The target is the probable transcription termination protein NusA from Thermoplasmatales, possibly a single domain of it.

Target sequence: MNEITLDNQTIGFIKLFESYTRTNVFECLENEEMVLFVVGEHKLADIFKKHENIIADLKAKINKRIVMAEFSPDLLTFTKNLFYRYGVNEINLIWKDNITNIFVGIAPENIGKAIGKDSRNIKLMRDAISRYFKIKNVIIKQR

Starting binder sequence: EEEEERRKLAERAREYQEFLDKLMEEAAKNDAELTVRVDDDVSPDGYIIVIVGEINYSDGSVLTFVLVMKDDKVILILLNQ

This is the structural model for those sequences.
Amino acid sequence: MNEITLDNQTIGFIKLFESYTRTNVFECLENEEMVLFVVGEHKLADIFKKHENIIADLKAKINKRIVMAEFSPDLLTFTKNLFYRYGVNEINLIWKDNITNIFVGIAPENIGKAIGKDSRNIKLMRDAISRYFKIKNVIIKQR
Amino acid sequence: EEEEERRKLAERAREYQEFLDKLMEEAAKNDAELTVRVDDDVSPDGYIIVIVGEINYSDGSVLTFVLVMKDDKVILILLNQ
């Protein structure tokens, strides 16, 4: 119950996105500041080409920052896609003792945005990754 | 139908994870550390993914590998050490 009731708002966001773009939404997550739409592989270029104003249009209706990312069956590529707008310079996975940690290298001027106030952005991205992959943490490092 | 496509993509993500699990099993058997990095600047196609990795064994030896994926399928594996 609870998750369905808590997801009523995101169900509405999904319907809005899909009606606007004619493209399926794979995941929709939100926090206080933004809504993340995860779409299928290789979909974003066509979406932006056909709907040049989509970010502004969705923001006007949702009244939150809009972030989009493509899903990838490759964990590191999916992580890179999620952090794309902050300028990913490097992405590494380190595994030891049954613990997987992902390190995302980002230019110093964008680290604050990638983490977000009270870690809100990085937590949302980690949640998105965790729906498809088994990981412990996502760690931003200066690069 | 959207749910089914989403489930199929999640299954492909699981296949990628199963590949990594085999590398992790090798590392675990040898008390080693696995490091994996993505090199995504393959400019000719833009959809080729190069994955570079290392297993760092406790005795200081290193096994390196390069894995090339095209359209989410492994097309090349190179091992060194």

All structures and binding effects described here, however plausible, are computed predictions rather than measurements.

Q: May I ask whether the binder changes p.Leu9Gln and p.Ala27His are bad news for predicted binding, compared with the incumbent, the best design so far?

A: Yes, very bad news. In the starting binder's first helix, Leu9 rests against target Phe26 and Phe71, and Ala27 against target Trp95. The variant has no reliable pose. Polar side chains may suit these aromatic surfaces poorly, though either change could be responsible.

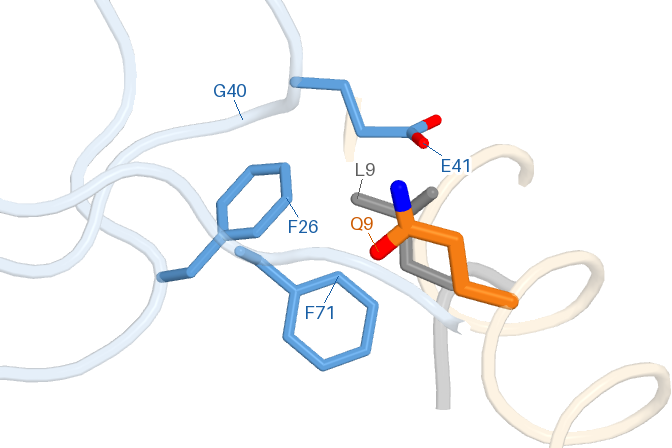
p.Leu9Gln overlaid on the earlier pose near target Phe26 and Phe71, with the old side chain gray, the new one orange and target residues blue. Dashes in these pictures mark polar contacts in a single prediction; the text counts only contacts that most of the models share.

Q: Is the p.Leu9Val variant predicted to be a poorer binder than the incumbent?

A: Yes, a poorer binder, and its placement is uncertain. Valine keeps the hydrophobic character but is shorter and branches next to the backbone, so it probably cannot meet target Phe26 and Phe71 as leucine does.

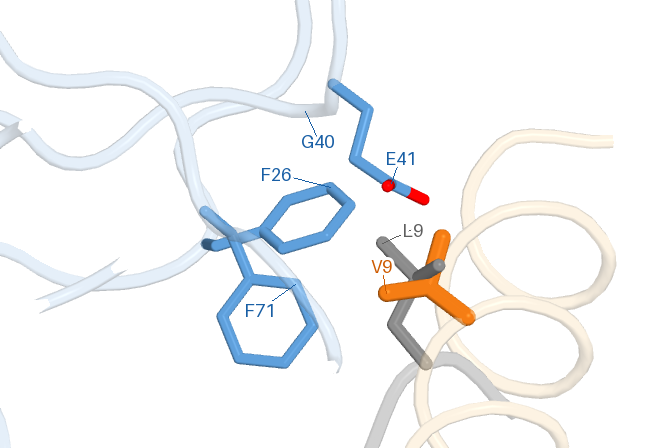
p.Leu9Val near target Phe26, Glu41 and Phe71.

Q: What is the predicted binding consequence of p.Glu2Leu, p.Ala32Ser and p.Arg37Asn together?

A: Decline. It is a large one, leaving no trustworthy pose. Binder Glu2, at the chain's start, leans on target Asn24. Loop residue Ala32 only grazes target Trp95 and Lys96, and Arg37, in the binder's first strand, brushes target Leu76 and Glu90 through Asn92. Such light contacts do not explain the loss.

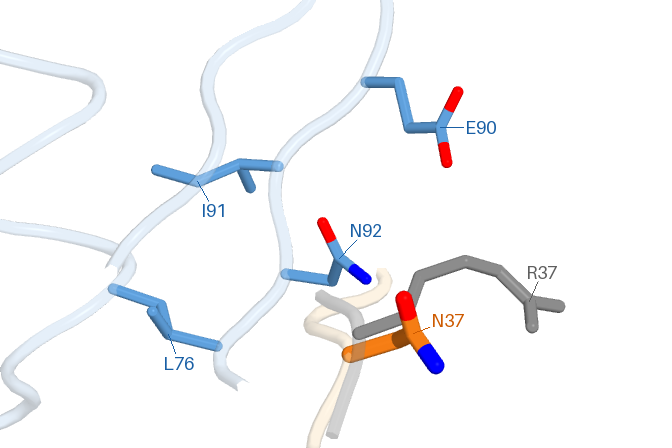
p.Arg37Asn near target Leu76, Glu90, Ile91 and Asn92.

Q: Do p.Leu9Ile, p.Arg12Leu and p.Met24Ala render the binder less effective in the prediction?

A: Yes, far less effective, with no dependable placement. All three lie in the first helix. Isoleucine reshapes the contact with target Phe26 and Phe71, leucine cannot keep Arg12's salt bridge to target Glu41, and alanine removes most of the side chain that meets target Trp95. Any of these could contribute.

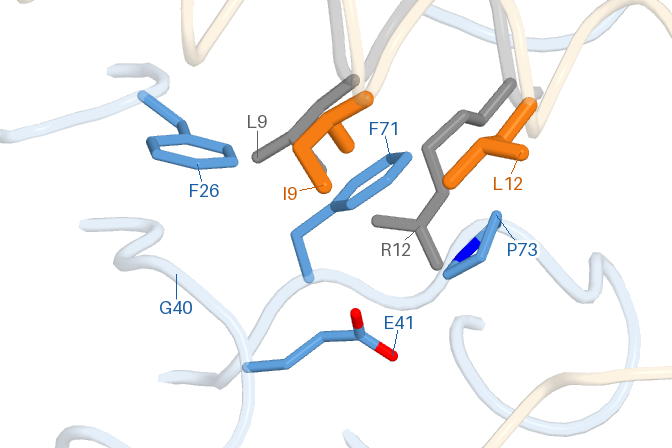
p.Leu9Ile and p.Arg12Leu near target Phe26, Glu41, Phe71 and Pro73.

Q: Would the p.Met24Ile variant be expected to bind more weakly than the incumbent, or more strongly?

A: Much more strongly, most likely, and it becomes the incumbent. Like methionine, isoleucine sits against target Trp95, but it is less flexible and may seat the helix better. Along that helix, Tyr16 now meets target Phe133, Gln17 hydrogen-bonds to the backbone of target Lys134, and Leu20 reaches target Leu93. Binder Asp31 also loses its unfavorable closeness to target Asp97, while binder Glu33 gives up contact with target Ile94.

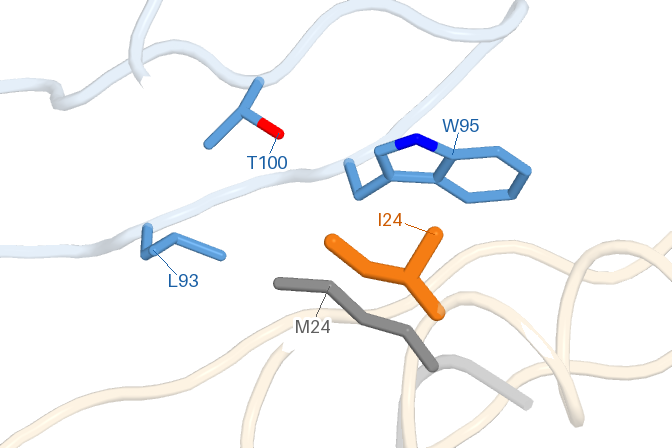
p.Met24Ile near target Leu93, Trp95 and Thr100.

Q: May I ask whether p.Glu33Arg and p.Leu34Lys are bad news for predicted binding?

A: Yes, very bad news, and no convincing pose remains. Both sit in the binder's first strand. Glu33 forms a salt bridge with target Lys96, which arginine would turn into repulsion. Leu34 pairs backbones with target Trp95 and lies against it, where a charged lysine is probably less comfortable. The trial cannot separate these effects.

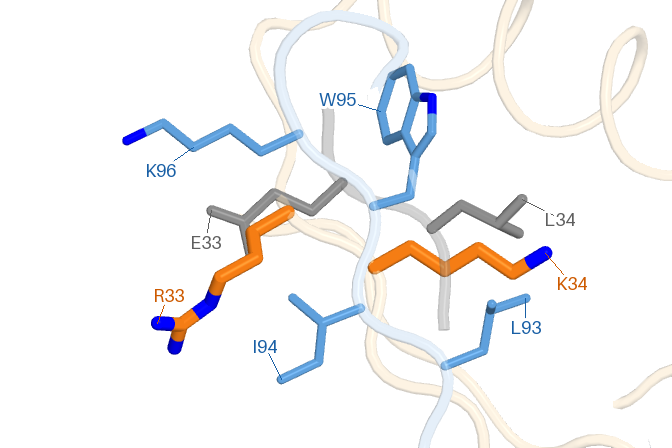
p.Glu33Arg and p.Leu34Lys near target Leu93, Ile94, Trp95 and Lys96.

Q: Is the variant with p.Leu9Ile, p.Ala28Glu and p.Ala32Asp a poorer predicted binder than the incumbent?

A: Yes, far poorer, with its position unresolved. Binder Leu9 now nestles among target Phe26, Glu41, Phe71 and Pro73, a fit that isoleucine may disturb. Binder Ala28 touches target Trp95 and Ala32 skims it, so the other changes bring negative charge beside that ring, which may also cost something.

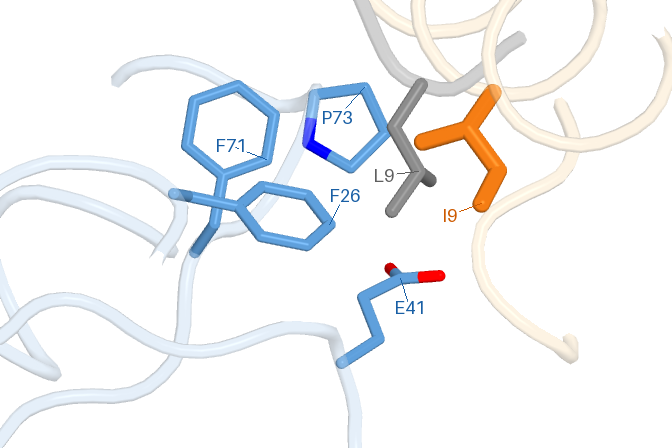
p.Leu9Ile overlaid on the earlier pose near target Phe26, Glu41, Phe71 and Pro73.

Q: What verdict describes the predicted effect on binding of p.Glu2Gln, p.Glu3Phe and p.Ala13Ser?

A: Decline. The drop is steep, and the complex is no longer reliably modelled. Binder Glu2 contacts target Asn24, which Glu3 hardly reaches. Ala13, in the helix, fits against target Pro73 and Phe133. A hydroxyl on that nonpolar patch is a plausible cost, but the changes at the tip may matter too.

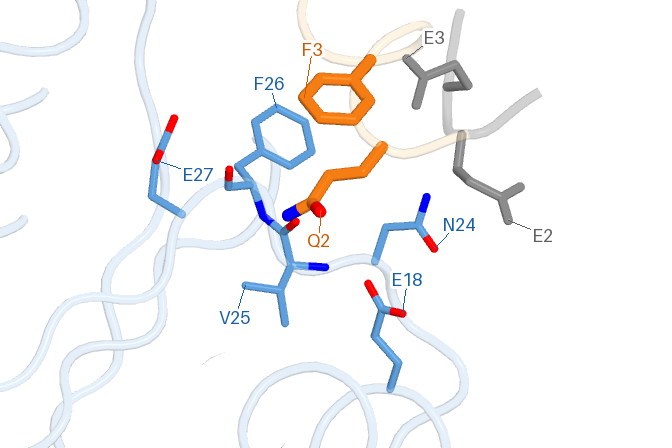
p.Glu2Gln and p.Glu3Phe overlaid on the earlier pose near target Asn24, Val25 and Phe26.

Q: Are p.Arg6Gln, p.Leu20Ile and p.Glu33Tyr predicted to make the binder less effective?

A: Yes, much less effective, without a credible pose. In the incumbent's helix, Arg6 lies against target Phe26 and Leu20 against target Leu93. The changes shorten the first side chain and reshape the second, while tyrosine at 33 forfeits the salt bridge to target Lys96. Their individual shares are unknown.

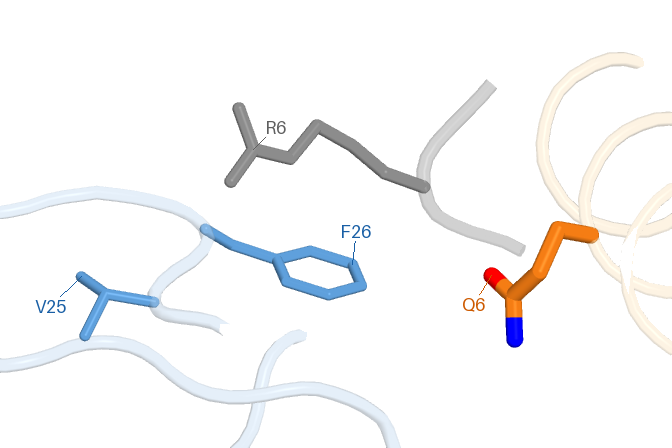
p.Arg6Gln overlaid on the earlier pose near target Val25 and Phe26.

Q: With p.Arg6Gln alone, would predicted binding be weaker than the incumbent's, or stronger?

A: Much weaker, most likely, and again the pose is uncertain. This change could thus account for the previous result by itself. In this incumbent, arginine's long side chain may support the contact with target Phe26 in a way that glutamine does not.

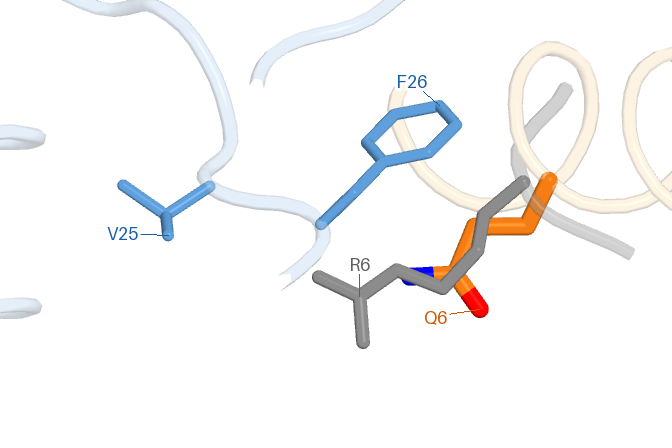
p.Arg6Gln, as a single change, overlaid on the earlier pose near target Val25 and Phe26.

Q: If you don't mind my asking, is p.Glu1His bad news for predicted binding?

A: No, neither good nor bad. The binder's first residue makes no lasting contact with the target as either glutamate or histidine, which probably explains the indifference. The incumbent stays.

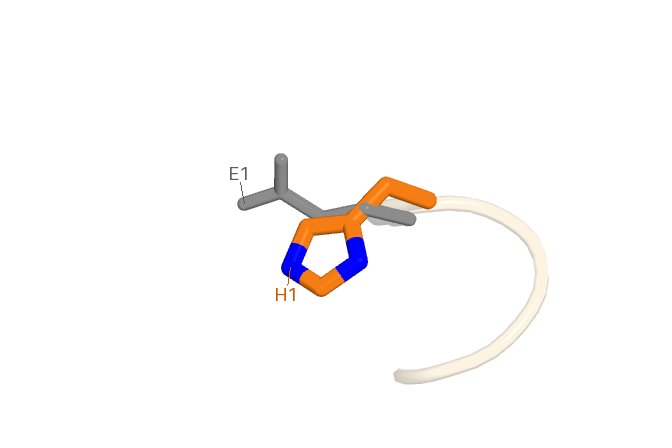
p.Glu1His, with no target residue close enough to draw.

Q: Is the variant with p.Glu2Asp and p.Leu34Gln expected to be a poorer binder than the incumbent?

A: Yes, a far poorer one, lacking a settled pose. Aspartate shortens the side chain that reaches target Asn24. Glutamine could still supply binder Leu34's backbone hydrogen bonding, but offers target Trp95 a more polar surface. Both polar replacements of Leu34 have accompanied large losses, though neither is tested alone.

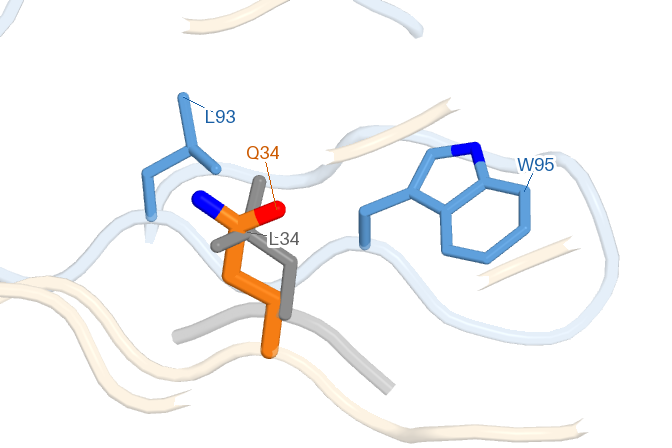
p.Leu34Gln overlaid on the earlier pose near target Leu93 and Trp95.

Q: What do p.Glu3Thr and p.Val38Leu mean for predicted binding?

A: Improvement. Both changes pass into the new incumbent. Binder Thr3 settles against target Asn24, which glutamate only grazed. In the first strand, Val38 touches target Leu76, whereas the longer leucine also reaches target Lys80 and Ile91, apparently filling spare room. Binder Glu5 gains contact with target Phe26, Arg6 a hydrogen bond to target Tyr132, and Met69 contact with target Asp74. Either change may be driving the gain.

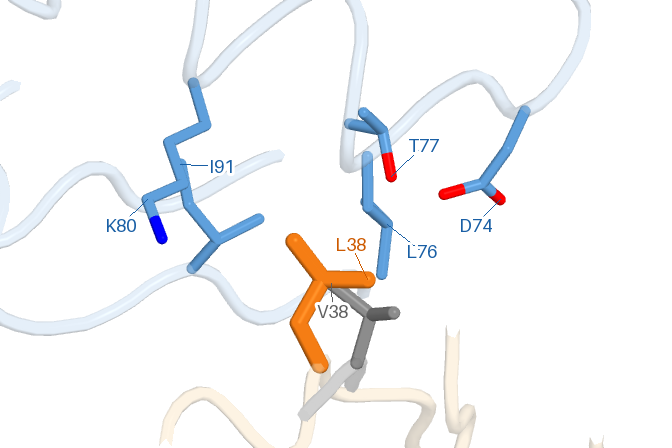
p.Val38Leu near target Leu76, Lys80 and Ile91.

Q: Do p.Leu9Ile, p.Ala13Phe and p.Ile24Glu leave the binder less effective, as modelled?

A: Yes, far less effective, and it cannot be placed with confidence. Isoleucine again alters the fit around target Phe26 and Phe71. Phenylalanine may be too bulky where binder Ala13 meets target Pro73 and Phe133, and glutamate puts a charge where Ile24 meets target Trp95. None can be singled out.

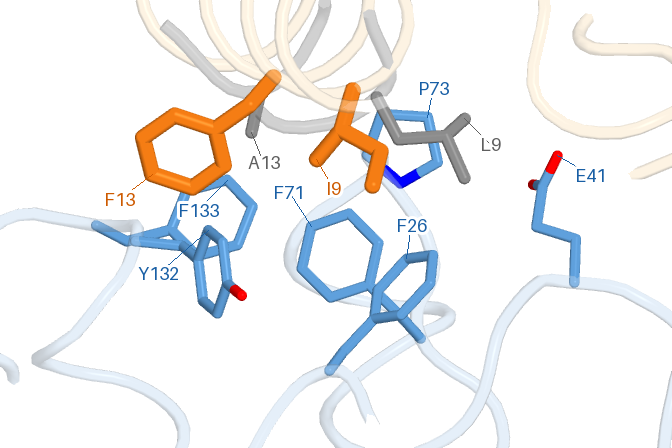
p.Leu9Ile and p.Ala13Phe overlaid on the earlier pose near target Phe26, Phe71, Pro73 and Phe133.

Q: Would the variant with p.Arg6Gln, p.Tyr16Phe and p.Ala28Lys be predicted to bind more weakly than the incumbent, or more strongly?

A: More strongly, most likely, and all three helix changes are carried forward. Binder Gln6 keeps arginine's contact with target Phe26 and its hydrogen bonds to that residue's backbone and to target Tyr132, losing a salt bridge to target Glu27. Phe16 stays against target Asp74 and Leu75, without tyrosine's hydrogen bond to Asp74 or its contact with target Phe133, which binder Gln17 now touches. Lys28, like alanine, meets target Trp95, perhaps through its long hydrocarbon stem.

These contacts do not clearly explain the gain. Since p.Arg6Gln alone is very costly in an earlier incumbent, its effect seems to depend on the rest of the binder.

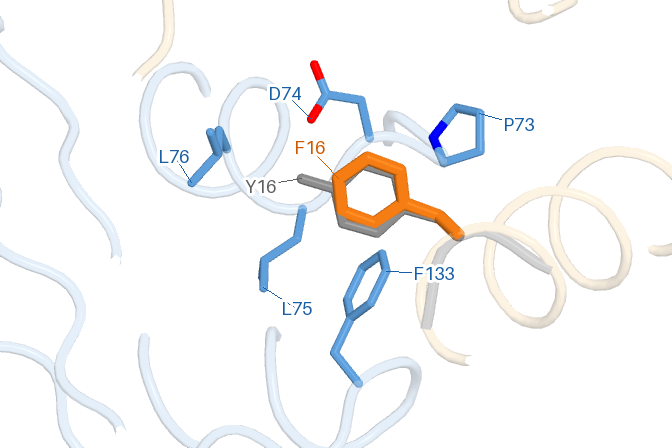
p.Tyr16Phe near target Asp74, Leu75 and Phe133.

Q: May I ask whether p.Glu1His and p.Tyr47Asp are bad news for predicted binding?

A: No, neither good nor bad, so they are not kept. Both binder positions lie in loops and have no persistent target contact before or after. Binder Glu2 takes over from Thr3 against target Asn24, apparently an even exchange.

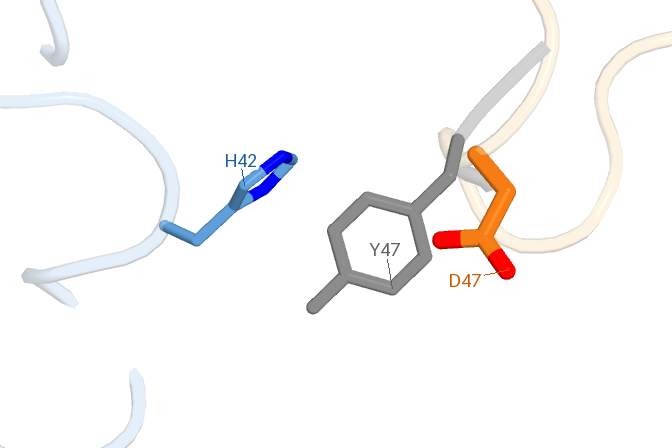
p.Tyr47Asp near target His42.

Q: Is the variant with p.Leu9Glu and p.Arg37Pro a poorer predicted binder than the incumbent?

A: Yes, much poorer, with no reliable pose. Glutamate at binder position 9 brings negative charge against target Phe26 and Phe71 and near target Glu41. Binder Arg37 has only glancing contacts, but proline could distort its strand, which pairs with the target's. Either could be damaging.

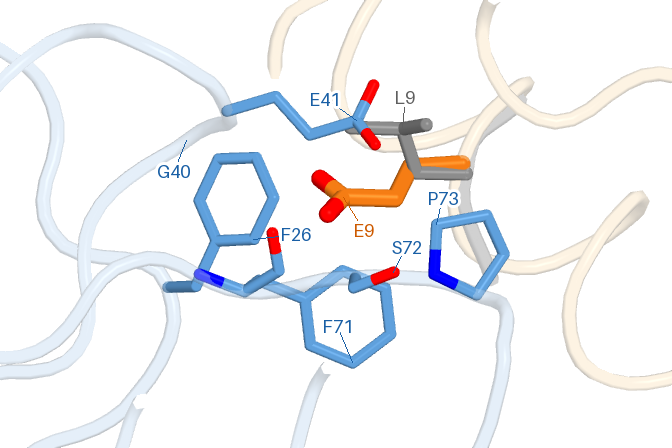
p.Leu9Glu overlaid on the earlier pose near target Phe26, Glu41, Phe71 and Pro73.

Q: Which verdict sums up the predicted binding consequence of p.Ala10Leu?

A: None. The incumbent stands. In the helix, Ala10 touches target Tyr132. Leucine keeps that contact and adds target Phe71, which binder Ala13 now also meets. However, binder Glu5 leaves target Phe26, and Gln6 loses its hydrogen bonds to Phe26's backbone and Tyr132. The gains and losses may cancel.

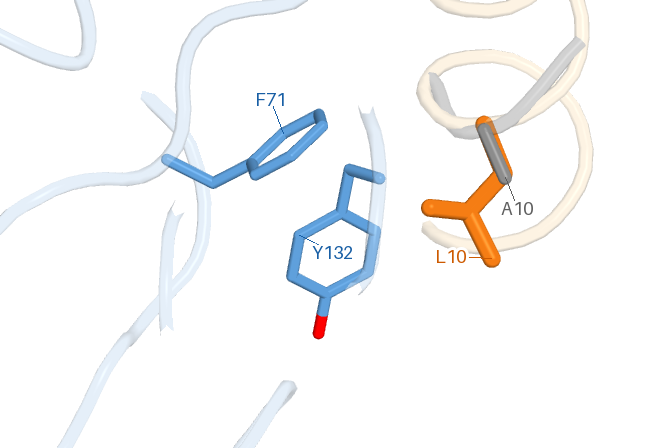
p.Ala10Leu near target Phe71 and Tyr132.

The best design overall carries p.Glu3Thr, p.Arg6Gln, p.Tyr16Phe, p.Met24Ile, p.Ala28Lys and p.Val38Leu. It is predicted to bind far better than the starting design, and its interface is modelled with confidence.

Final binder sequence: EETEEQRKLAERAREFQEFLDKLIEEAKKNDAELTVRLDDDVSPDGYIIVIVGEINYSDGSVLTFVLVMKDDKVILILLNQ

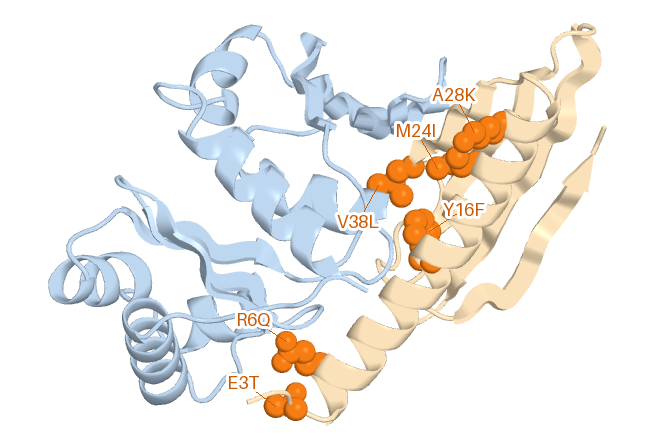
The whole final complex, with the target pale blue, the binder pale orange and side chains that differ from the start as orange spheres.

For this target, the predictions favor a helix laid across aromatic surfaces, beside a strand that pairs with the target's own. On the binder helix, they favor leucine at 9 against target Phe26 and Phe71, small nonpolar alanine at 13 against target Pro73 and Phe133, and isoleucine at 24 against target Trp95. Position 16 presents an aromatic ring to target Asp74 and Leu75, while position 6 takes glutamine in some settings only.

On the binder strand, the favored design has hydrophobic Leu34, Val36 and Leu38, whose backbones bond to target Trp95, Leu93 and Ile91 respectively. Around the edges, binder Glu5, Asp21, Glu33 and Asp40 form salt bridges with target Lys43, Lys134, Lys96 and Lys80.

The predictions discourage replacing binder Leu9, even with valine. More tentatively, since these changes come in groups, they discourage polar or bulky residues at 13, polar or charged ones at 24 and 34, loss of the acid at 33, and proline within the strand. The changes tried at binder positions 1, 10 and 47 offer no predicted gain.